# Substitutions in a nanobody directed at a Frankia EthD family reductase

The target was an EthD family reductase from Frankia.

Target sequence: MIRWTVFYPKTEGATFDHDYYRDKHIPVFAAALGRSDVEVTRGIDGPHEASATVTFDSLDELKAALAKLDFKFLADDLPNYSTVPGQVQVSETAG

Starting nanobody, numbered sequentially along the chain: EVQLLESGGGEVQPGGSLRLSCAASGFTSPISMMSWYRQAPGKQREWVSTIYSSGSTKYAESVKGRFTISRDNAKNTLYLQMSSLRAEDTAVYYCAAVAYDEAIGGLTLYWGQGTLVTVKP

Folding the sequences together gives this model.
């Protein structure tokens, strides 16, 4: 099981619009992947403001899904919800 | 190899101006946004300003109206025009850039090494 997560860091002076991310950005992202199971979180405590997670059966499935995304659209939408970029972690089940 | 090289830092009197530059090289993917951050001694690094690939800009409240971010896409160079400088603007200023990283399927943040700005009391 492959887990793809983007984390948005807490950074002094920066802003993040949780309502836009959840209600506008994530639905477009999920539709582009053909998915409805993107998990979105709002940070309560710790180093991150927000996250989004999608799981895949394999790295090949992940690569195929990411190839469907329009990178330009994602970069162009970022100003609508965040002044800083997210950081991606790709992981596999360790147990 | 990706590199971000800041320049233009120095000492200035209160009310003075400086222009910082950041030359970007070695990127194999388009840069989606560039930013300035700063860190004063003993403090957390703070976000200062971002320019997006669209050309739109955003500023931290502490610098709004005094700092102007700009980008020369042909030279792959980021600028920060700072005016009306104050003692609290003293910090190491870092250039940052975001580009797509195929290895992880996402956007990766790259950092410069910083340039020191000192505003004399």
């Amino acid at each position: 099981m492959i887990r793809w997560t983007v984390f948005y860091p807490k950074t002094e002076g920066a802003t993040f619009d949780h309502d836009y991310y959840r209600d506008k950005h994530i639905p477009v992202f999920a539709a582009a992947l053909g998915r409805s199971d993107v998990e979105v979180t709002r940070g309560i405590d710790g180093p991150h403001e927000a996250s989004a997670t999608v799981t895949f059966d394999s790295l090949d499935e992940l690569k195929a899904a990411l190839a469907k995304l329009d990178f330009k659209f994602l970069a162009d939408d970022l100003p609508n919800y965040s002044t800083v970029p997210g950081q991606v972690q790709v992981s596999e089940t360790a147990g | 190899e990706v590199q971000l090289l800041e320049s233009g830092g120095g000492e200035v009197q209160p009310g003075g101006s400086l222009r910082l530059s950041c030359a970007a090289s070695g990127f194999t993917s388009p840069i989606s946004m560039m930013s300035w951050y700063r860190q004063a001694p003993g403090k957390q690094r703070e976000w200062v300003s971002t320019i997006y690939s669209s050309g739109s800009t955003k500023y931290a409240e502490s610098v709004k109206g005094r700092f102007t971010i700009s980008r020369d896409n042909a030279k792959n160079t980021l600028y920060l025009q700072m005016s009306s400088l104050r003692a609290e603007d003293t910090a190491v200023y870092y250039c940052a850039a975001v580009a797509y990283d195929e290895a992880i399927g996402g956007l990766t943040l790259y950092w410069g090494q910083g340039t020191l700005v000192t505003v004399k009391p």

All complexes were modelled, and the binding outcomes drawn from them are predictions rather than measurements.

## Round 1: K to F at position 58

The first substitution was K to F at position 58, in the binder's CDR2, where lysine hydrogen-bonded to the backbone of target P79 and lay against target T83. It was expected to lower affinity for the target sharply. The variant could not be placed reliably, plausibly because a phenyl ring cannot donate lysine's hydrogen bond. The starting design remained the parent sequence.

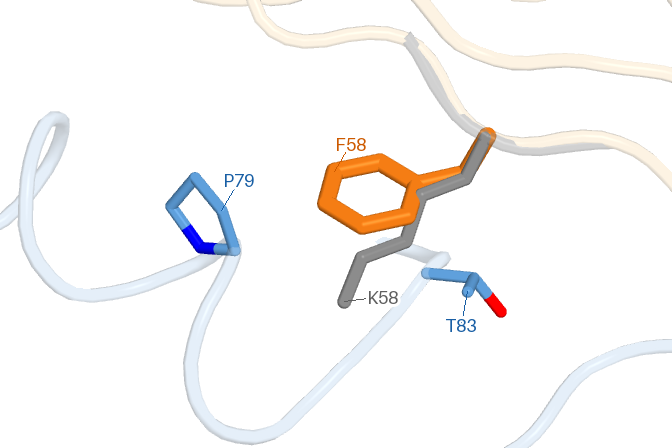
K to F at position 58, overlaid on the parent pose, with the old side chain gray, the new one orange and target P79 and T83 blue. The close-ups each come from a single predicted structure, whose polar contacts are dashed; a bond that most other predictions lack is treated as absent in the text.

## Round 2: M to S at position 33 and Y to S at position 52

Serine replaced both M33 in CDR1, which contacted target L78, V84 and P85, and Y52 in CDR2, which touched target P79 and hydrogen-bonded to the backbone of S82. The parent sequence was predicted to be by far the better binder and was kept. No dependable complex emerged. Lost nonpolar surface was a likely cause, although neither substitution could be blamed individually.

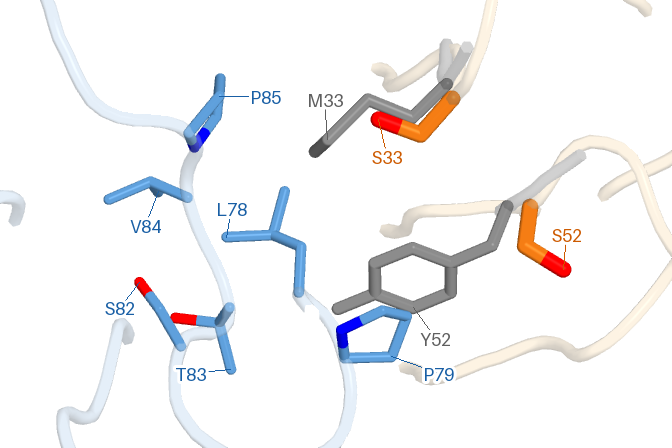
M to S at position 33 and Y to S at position 52, with target L78, P79 and S82 to P85.

## Round 3: S to T at position 53

S53 in CDR2, which only grazed target D76, became threonine. Predicted engagement of the target persisted essentially unchanged. Threonine made the same marginal contact, suggesting that its extra methyl group had little to rest against, and it was not adopted.

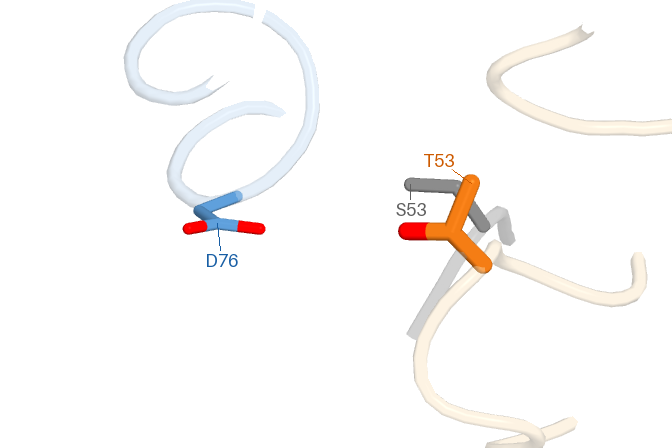
S to T at position 53, beside target D76.

## Round 4: Y to H at position 52

Histidine replaced binder Y52, which rested on target P79 and bonded to the S82 backbone. The variant's modelled grip was looser than before, and tyrosine stayed.

H52 hydrogen-bonded instead to the backbone of target A75 and touched D76 and P79. Binder L107 gained contact with target A75, but binder M33 lost target V84 and P85, and binder K58 lost target T83. The shorter ring may have found its new partner at the expense of neighbouring packing.

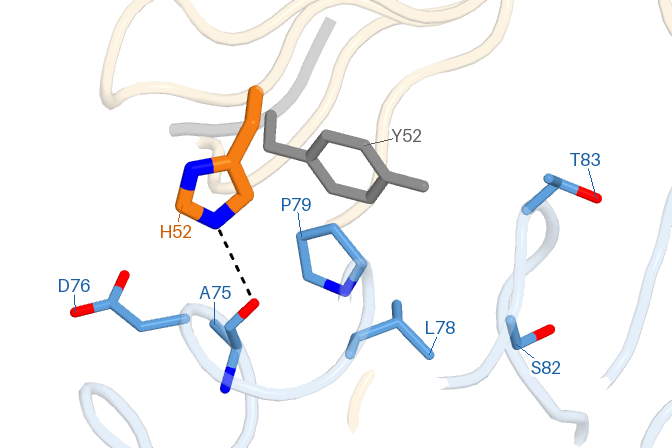
Y to H at position 52, among target A75, D76, P79 and S82.

## Round 5: K to E at position 58

Glutamate took the place of binder K58, the partner of target T83 and the P79 backbone. Following this substitution, the nanobody was predicted to bind far less tightly, and lysine was retained. The variant had no well-defined binding mode. A carboxylate probably suited the site poorly, since a backbone carbonyl calls for a hydrogen-bond donor.

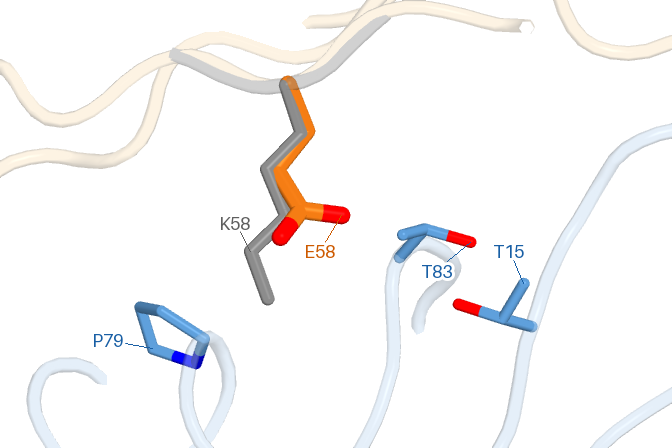
K to E at position 58, overlaid on the parent pose, with target T15, P79 and T83.

## Round 6: I to L at position 104

In CDR3, I104 lay against V88 on a target strand. Exchanging it for leucine produced predicted binding roughly equivalent to that of the parent sequence, which was kept. L104 made no persistent target contact, so the V88 contact apparently contributed little in this background.

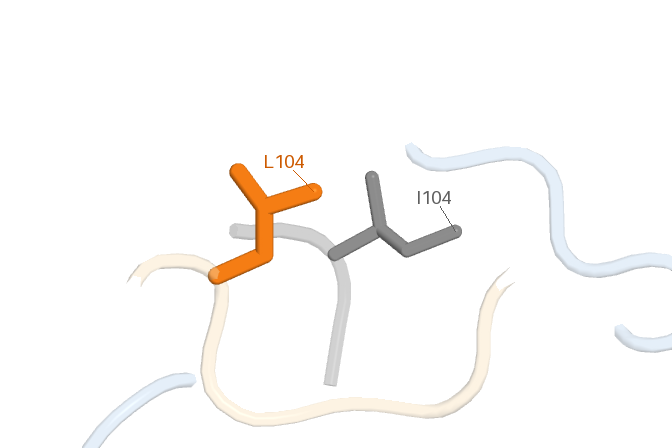
I to L at position 104, with the parent overlaid on the variant's pose and no target residue near enough to draw.

## Round 7: Y to F at position 52

This substitution preserved the binder ring that met target P79 and removed the hydroxyl that bonded to the backbone of target S82. It was expected to lower affinity greatly and was set aside. Modelling gave no trustworthy placement. Because only the hydroxyl differed, this parent sequence appeared to depend on its hydrogen bond.

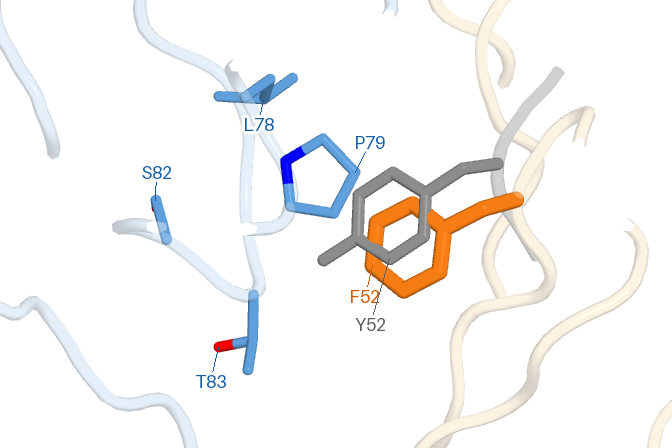
Y to F at position 52, with target L78, P79, S82 and T83.

## Round 8: Y to W at position 52 and K to Q at position 58

Tryptophan replaced binder Y52 and glutamine replaced K58, residues that had bonded to the target backbone at S82 and P79, respectively. The parent sequence was computed to remain much the better binder and was retained. The variant lacked a convincing pose. A bulkier ring and a shorter, neutral donor may have failed to reproduce the original geometry, but their effects were not separated.

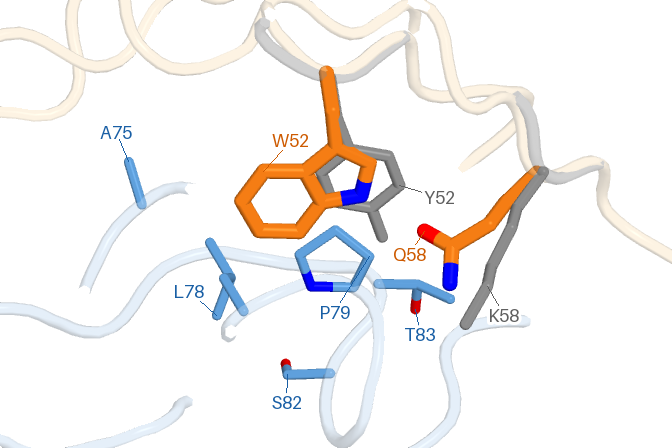
Y to W at position 52 and K to Q at position 58, overlaid on the parent pose near target A75, L78, P79, S82 and T83.

## Round 9: K to L at position 58 and L to W at position 107

Binder K58, which engaged target P79 and T83, became leucine, while L107 in CDR3, which skimmed target G86 and V88, became tryptophan. Predicted engagement waned severely, and neither substitution was kept. No reliable complex was obtained. Losing the lysine donor would fit the earlier results at position 58, though tryptophan's bulk could also have contributed.

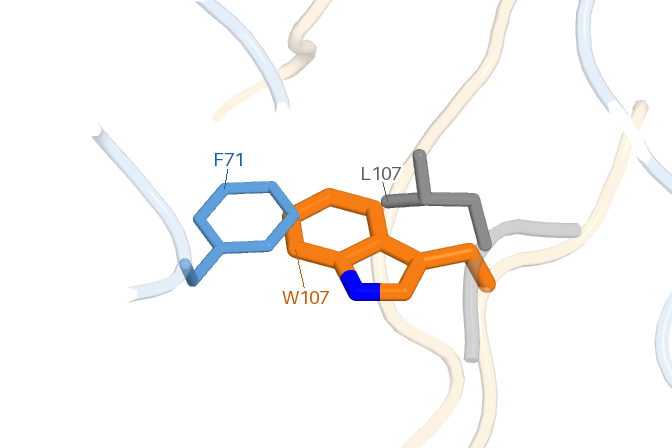
L to W at position 107, overlaid on the parent pose near target F71.

## Round 10: S to I at position 56

Isoleucine replaced S56 in CDR2, which scarcely reached target P79. The variant's modelled grip was tighter than before. I56 settled against the proline ring, probably because a larger aliphatic side chain matched that nonpolar surface better than a small hydroxyl-bearing one. This variant became the parent sequence.

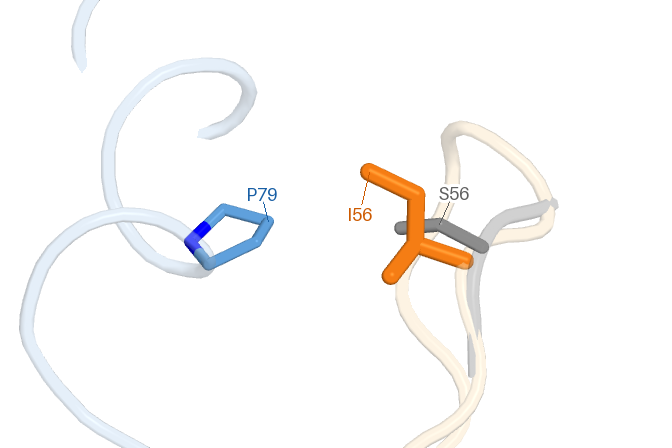
S to I at position 56, beside target P79.

## Round 11: L to Q at position 109

L109 in CDR3, which rested on target P85, was changed to glutamine. Following this substitution, the nanobody was predicted to bind more tightly, and Q109 was carried forward. Glutamine touched the same proline, so the contacts did not explain the gain.

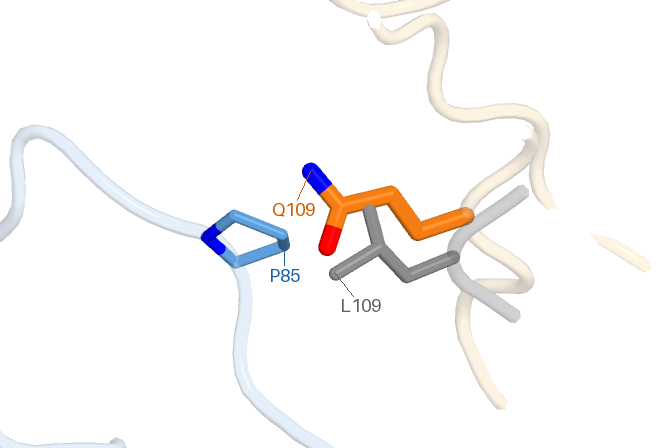
L to Q at position 109, beside target P85.

## Round 12: Y to H at position 52

Histidine was introduced again, now alongside I56 and Q109. Here binder Y52 contacted target L78 and P79 and bonded to the S82 backbone. Compared with the parent sequence, the substitution produced much looser predicted binding and was dropped.

H52 kept only the P79 contact, and binder T50 lost its hydrogen bond to the backbone of target T83. As in round 4, the smaller ring seemed to unsettle neighbouring interactions.

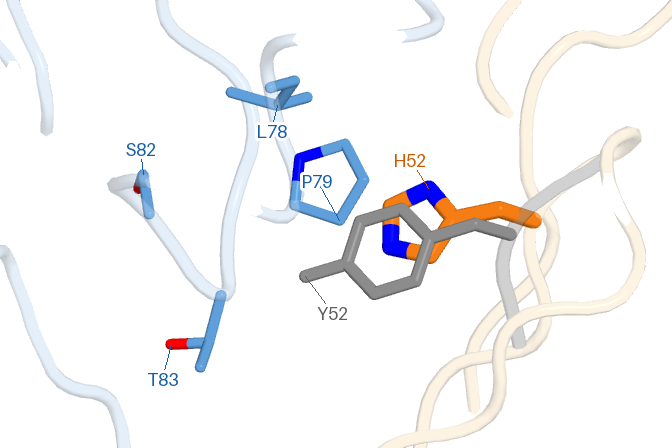
Y to H at position 52, with target L78, P79, S82 and T83.

## Round 13: S to Y at position 32 and V to A at position 98

S32 in CDR1, then touching target F71, became tyrosine, and V98 in CDR3, touching target P85, became alanine. Together they were expected to raise affinity substantially, and both entered the parent sequence.

Y32 spread across F71, K72 and A75 on a helical stretch of the target, while A98 still met P85. Binder W47 gained a hydrogen bond to the backbone of target T83, and binder L107 reached target F71. Tyrosine may have covered more of the helix while alanine allowed a closer approach, but this round could not apportion the gain.

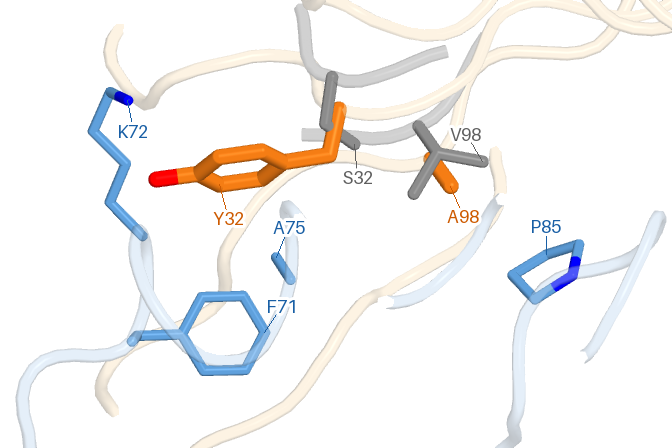
S to Y at position 32 and V to A at position 98, with target F71, K72, A75 and P85.

## Round 14: I to Y at position 104

Tyrosine replaced binder I104, which by now contacted target V88 and V90 and hydrogen-bonded through its backbone to target W4. The parent sequence was predicted to be about matched as a binder and stayed in place. Y104 lost V88 but kept V90 and the bond to W4, suggesting that the ring offered no net advantage.

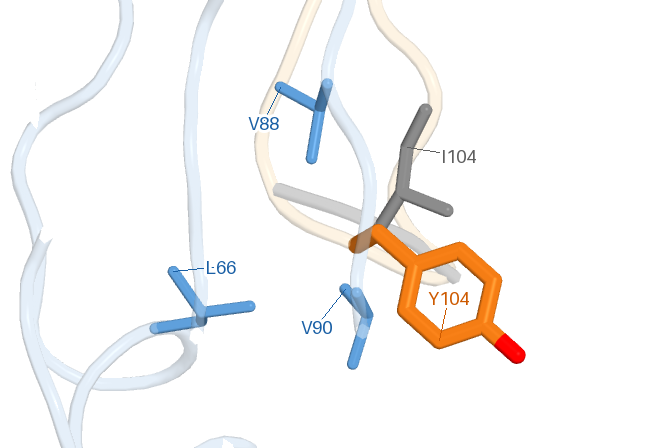
I to Y at position 104, with target L66, V88 and V90.

## Round 15: Y to G at position 32 and K to L at position 58

Glycine replaced binder Y32, which covered target F71, K72 and A75, and leucine replaced binder K58, which engaged target P79 and T83. Computed engagement waned, so the pair was discarded.

G32 had no lasting target contact and L58 only brushed P79 and T83, although binder Y100 picked up target K72 and A75. The lost ring and the lost hydrogen bond could both have mattered, with Y100 perhaps compensating in part.

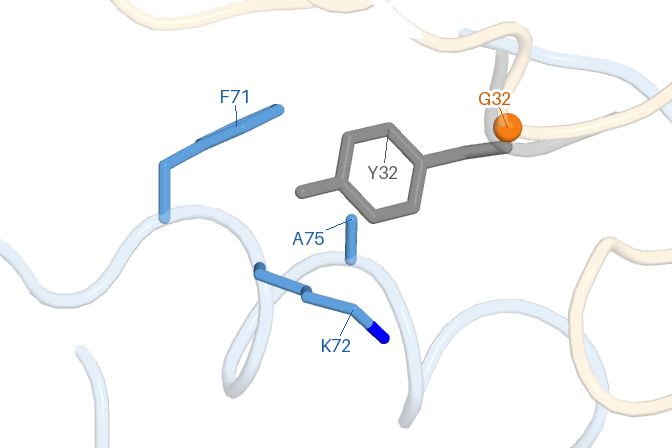
Y to G at position 32, with target F71, K72 and A75.

## Round 16: M to L at position 33

Binder M33, lying among target L78, V84 and P85, became leucine. The variant's predicted grip was neither appreciably tighter nor looser, and methionine was kept. L33 held L78 and P85 without reaching V84, which suggested that a shorter hydrophobic side chain sufficed.

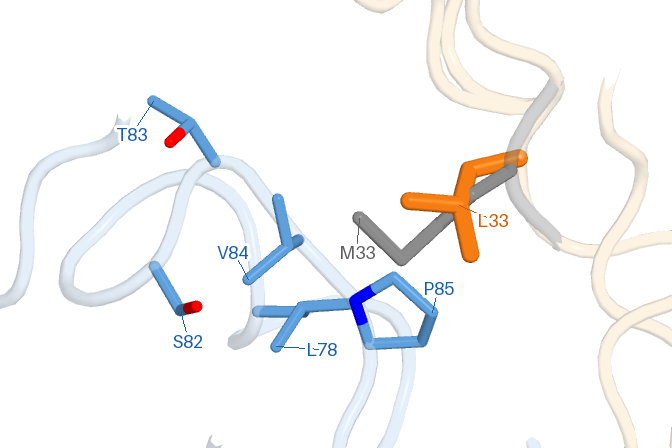
M to L at position 33, with target L78 and S82 to P85.

## Round 17: Y to F at position 52

Phenylalanine again replaced binder Y52, which still touched target L78 and P79 and bonded to the S82 backbone. Following the substitution, the nanobody was predicted to bind about as tightly as the parent sequence, which was retained.

F52 preserved both packing contacts, but the S82 bond disappeared, as did the bond from binder K58 to target P79. The contrast with round 7 suggested that the substitutions adopted since then had reduced the interface's reliance on these bonds.

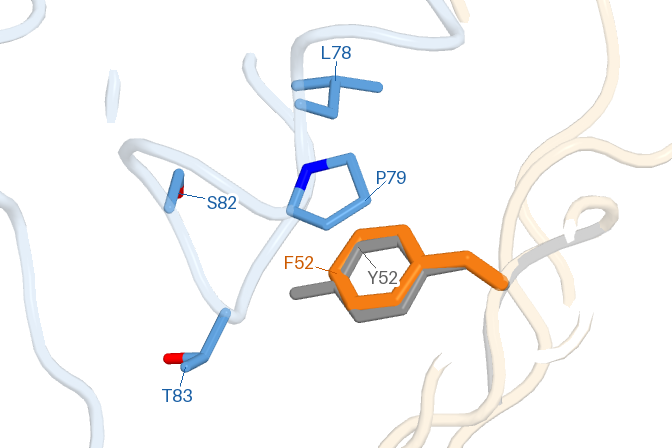
Y to F at position 52, near target L78, P79, S82 and T83.

## Round 18: A to V at position 98 and I to W at position 104

Binder A98, against target P85, reverted to valine, and tryptophan replaced binder I104, the partner of target W4, V88 and V90. Compared with the parent sequence, the pair produced looser predicted binding and was not adopted.

V98 still touched P85, whereas W104 lost the backbone hydrogen bond and only grazed target W4, L66, V88 and V90. The indole may have been too large to settle on the strands, but a cost from valine could not be excluded.

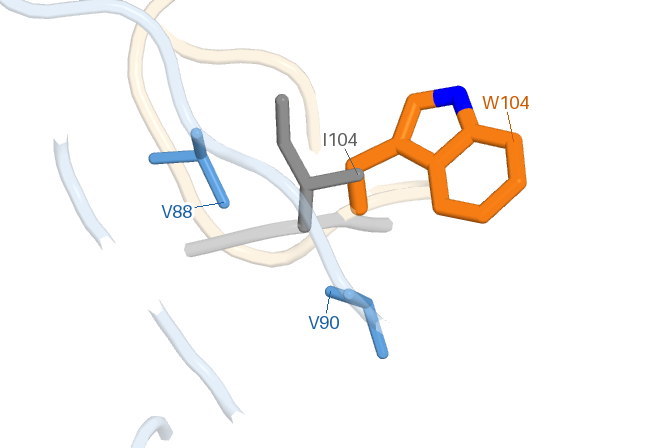
I to W at position 104, with target V88 and V90.

## The resulting design and the target's preferences

The best design was that of round 13, predicted to bind far better than the start. It carried S to Y at position 32, S to I at position 56, V to A at position 98 and L to Q at position 109.

Final sequence: EVQLLESGGGEVQPGGSLRLSCAASGFTSPIYMMSWYRQAPGKQREWVSTIYSSGITKYAESVKGRFTISRDNAKNTLYLQMSSLRAEDTAVYYCAAAAYDEAIGGLTQYWGQGTLVTVKP

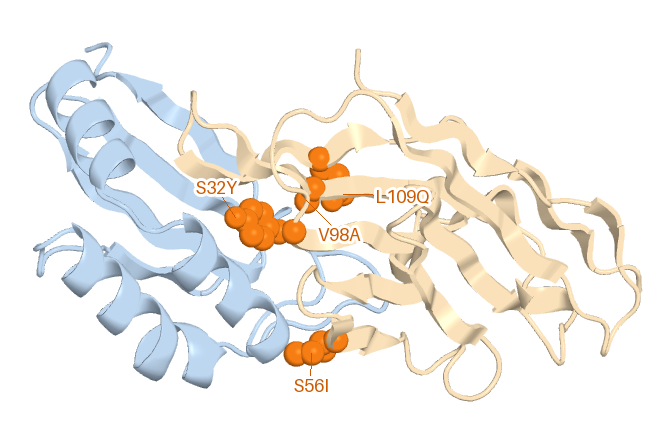
The final complex, with the target pale blue, the binder pale orange and side chains that differ from the start as orange spheres.

The predictions favored a binder that covered the target's nonpolar side chains from F71 to P85 while hydrogen-bonding to the exposed backbone. In CDR2, this meant tyrosine at position 52, an aliphatic isoleucine at 56 and a lysine donor at 58, all gathered around target P79. Position 33 accepted either methionine or leucine against target L78 and P85. A large aromatic at 32 and a small alanine at 98 were favored as a pair, and glutamine was preferred to leucine at 109. Binder Y37, E46, W47 and T50 met the target loops at T11 to A14 and T83 to V84, and binder Y100 met target F71, though none was varied.

The predictions disfavored histidine at position 52, and tolerated phenylalanine there only in the improved background. Every variant lacking K58 fared worse, with phenylalanine and glutamate each sufficient for a large loss. Serine at 33 or 52, glycine at 32 and tryptophan at 52, 104 or 107 appeared only in unfavorable pairs, so the evidence against each was weaker. Threonine at 53 and leucine or tyrosine at 104 were accepted without predicted benefit.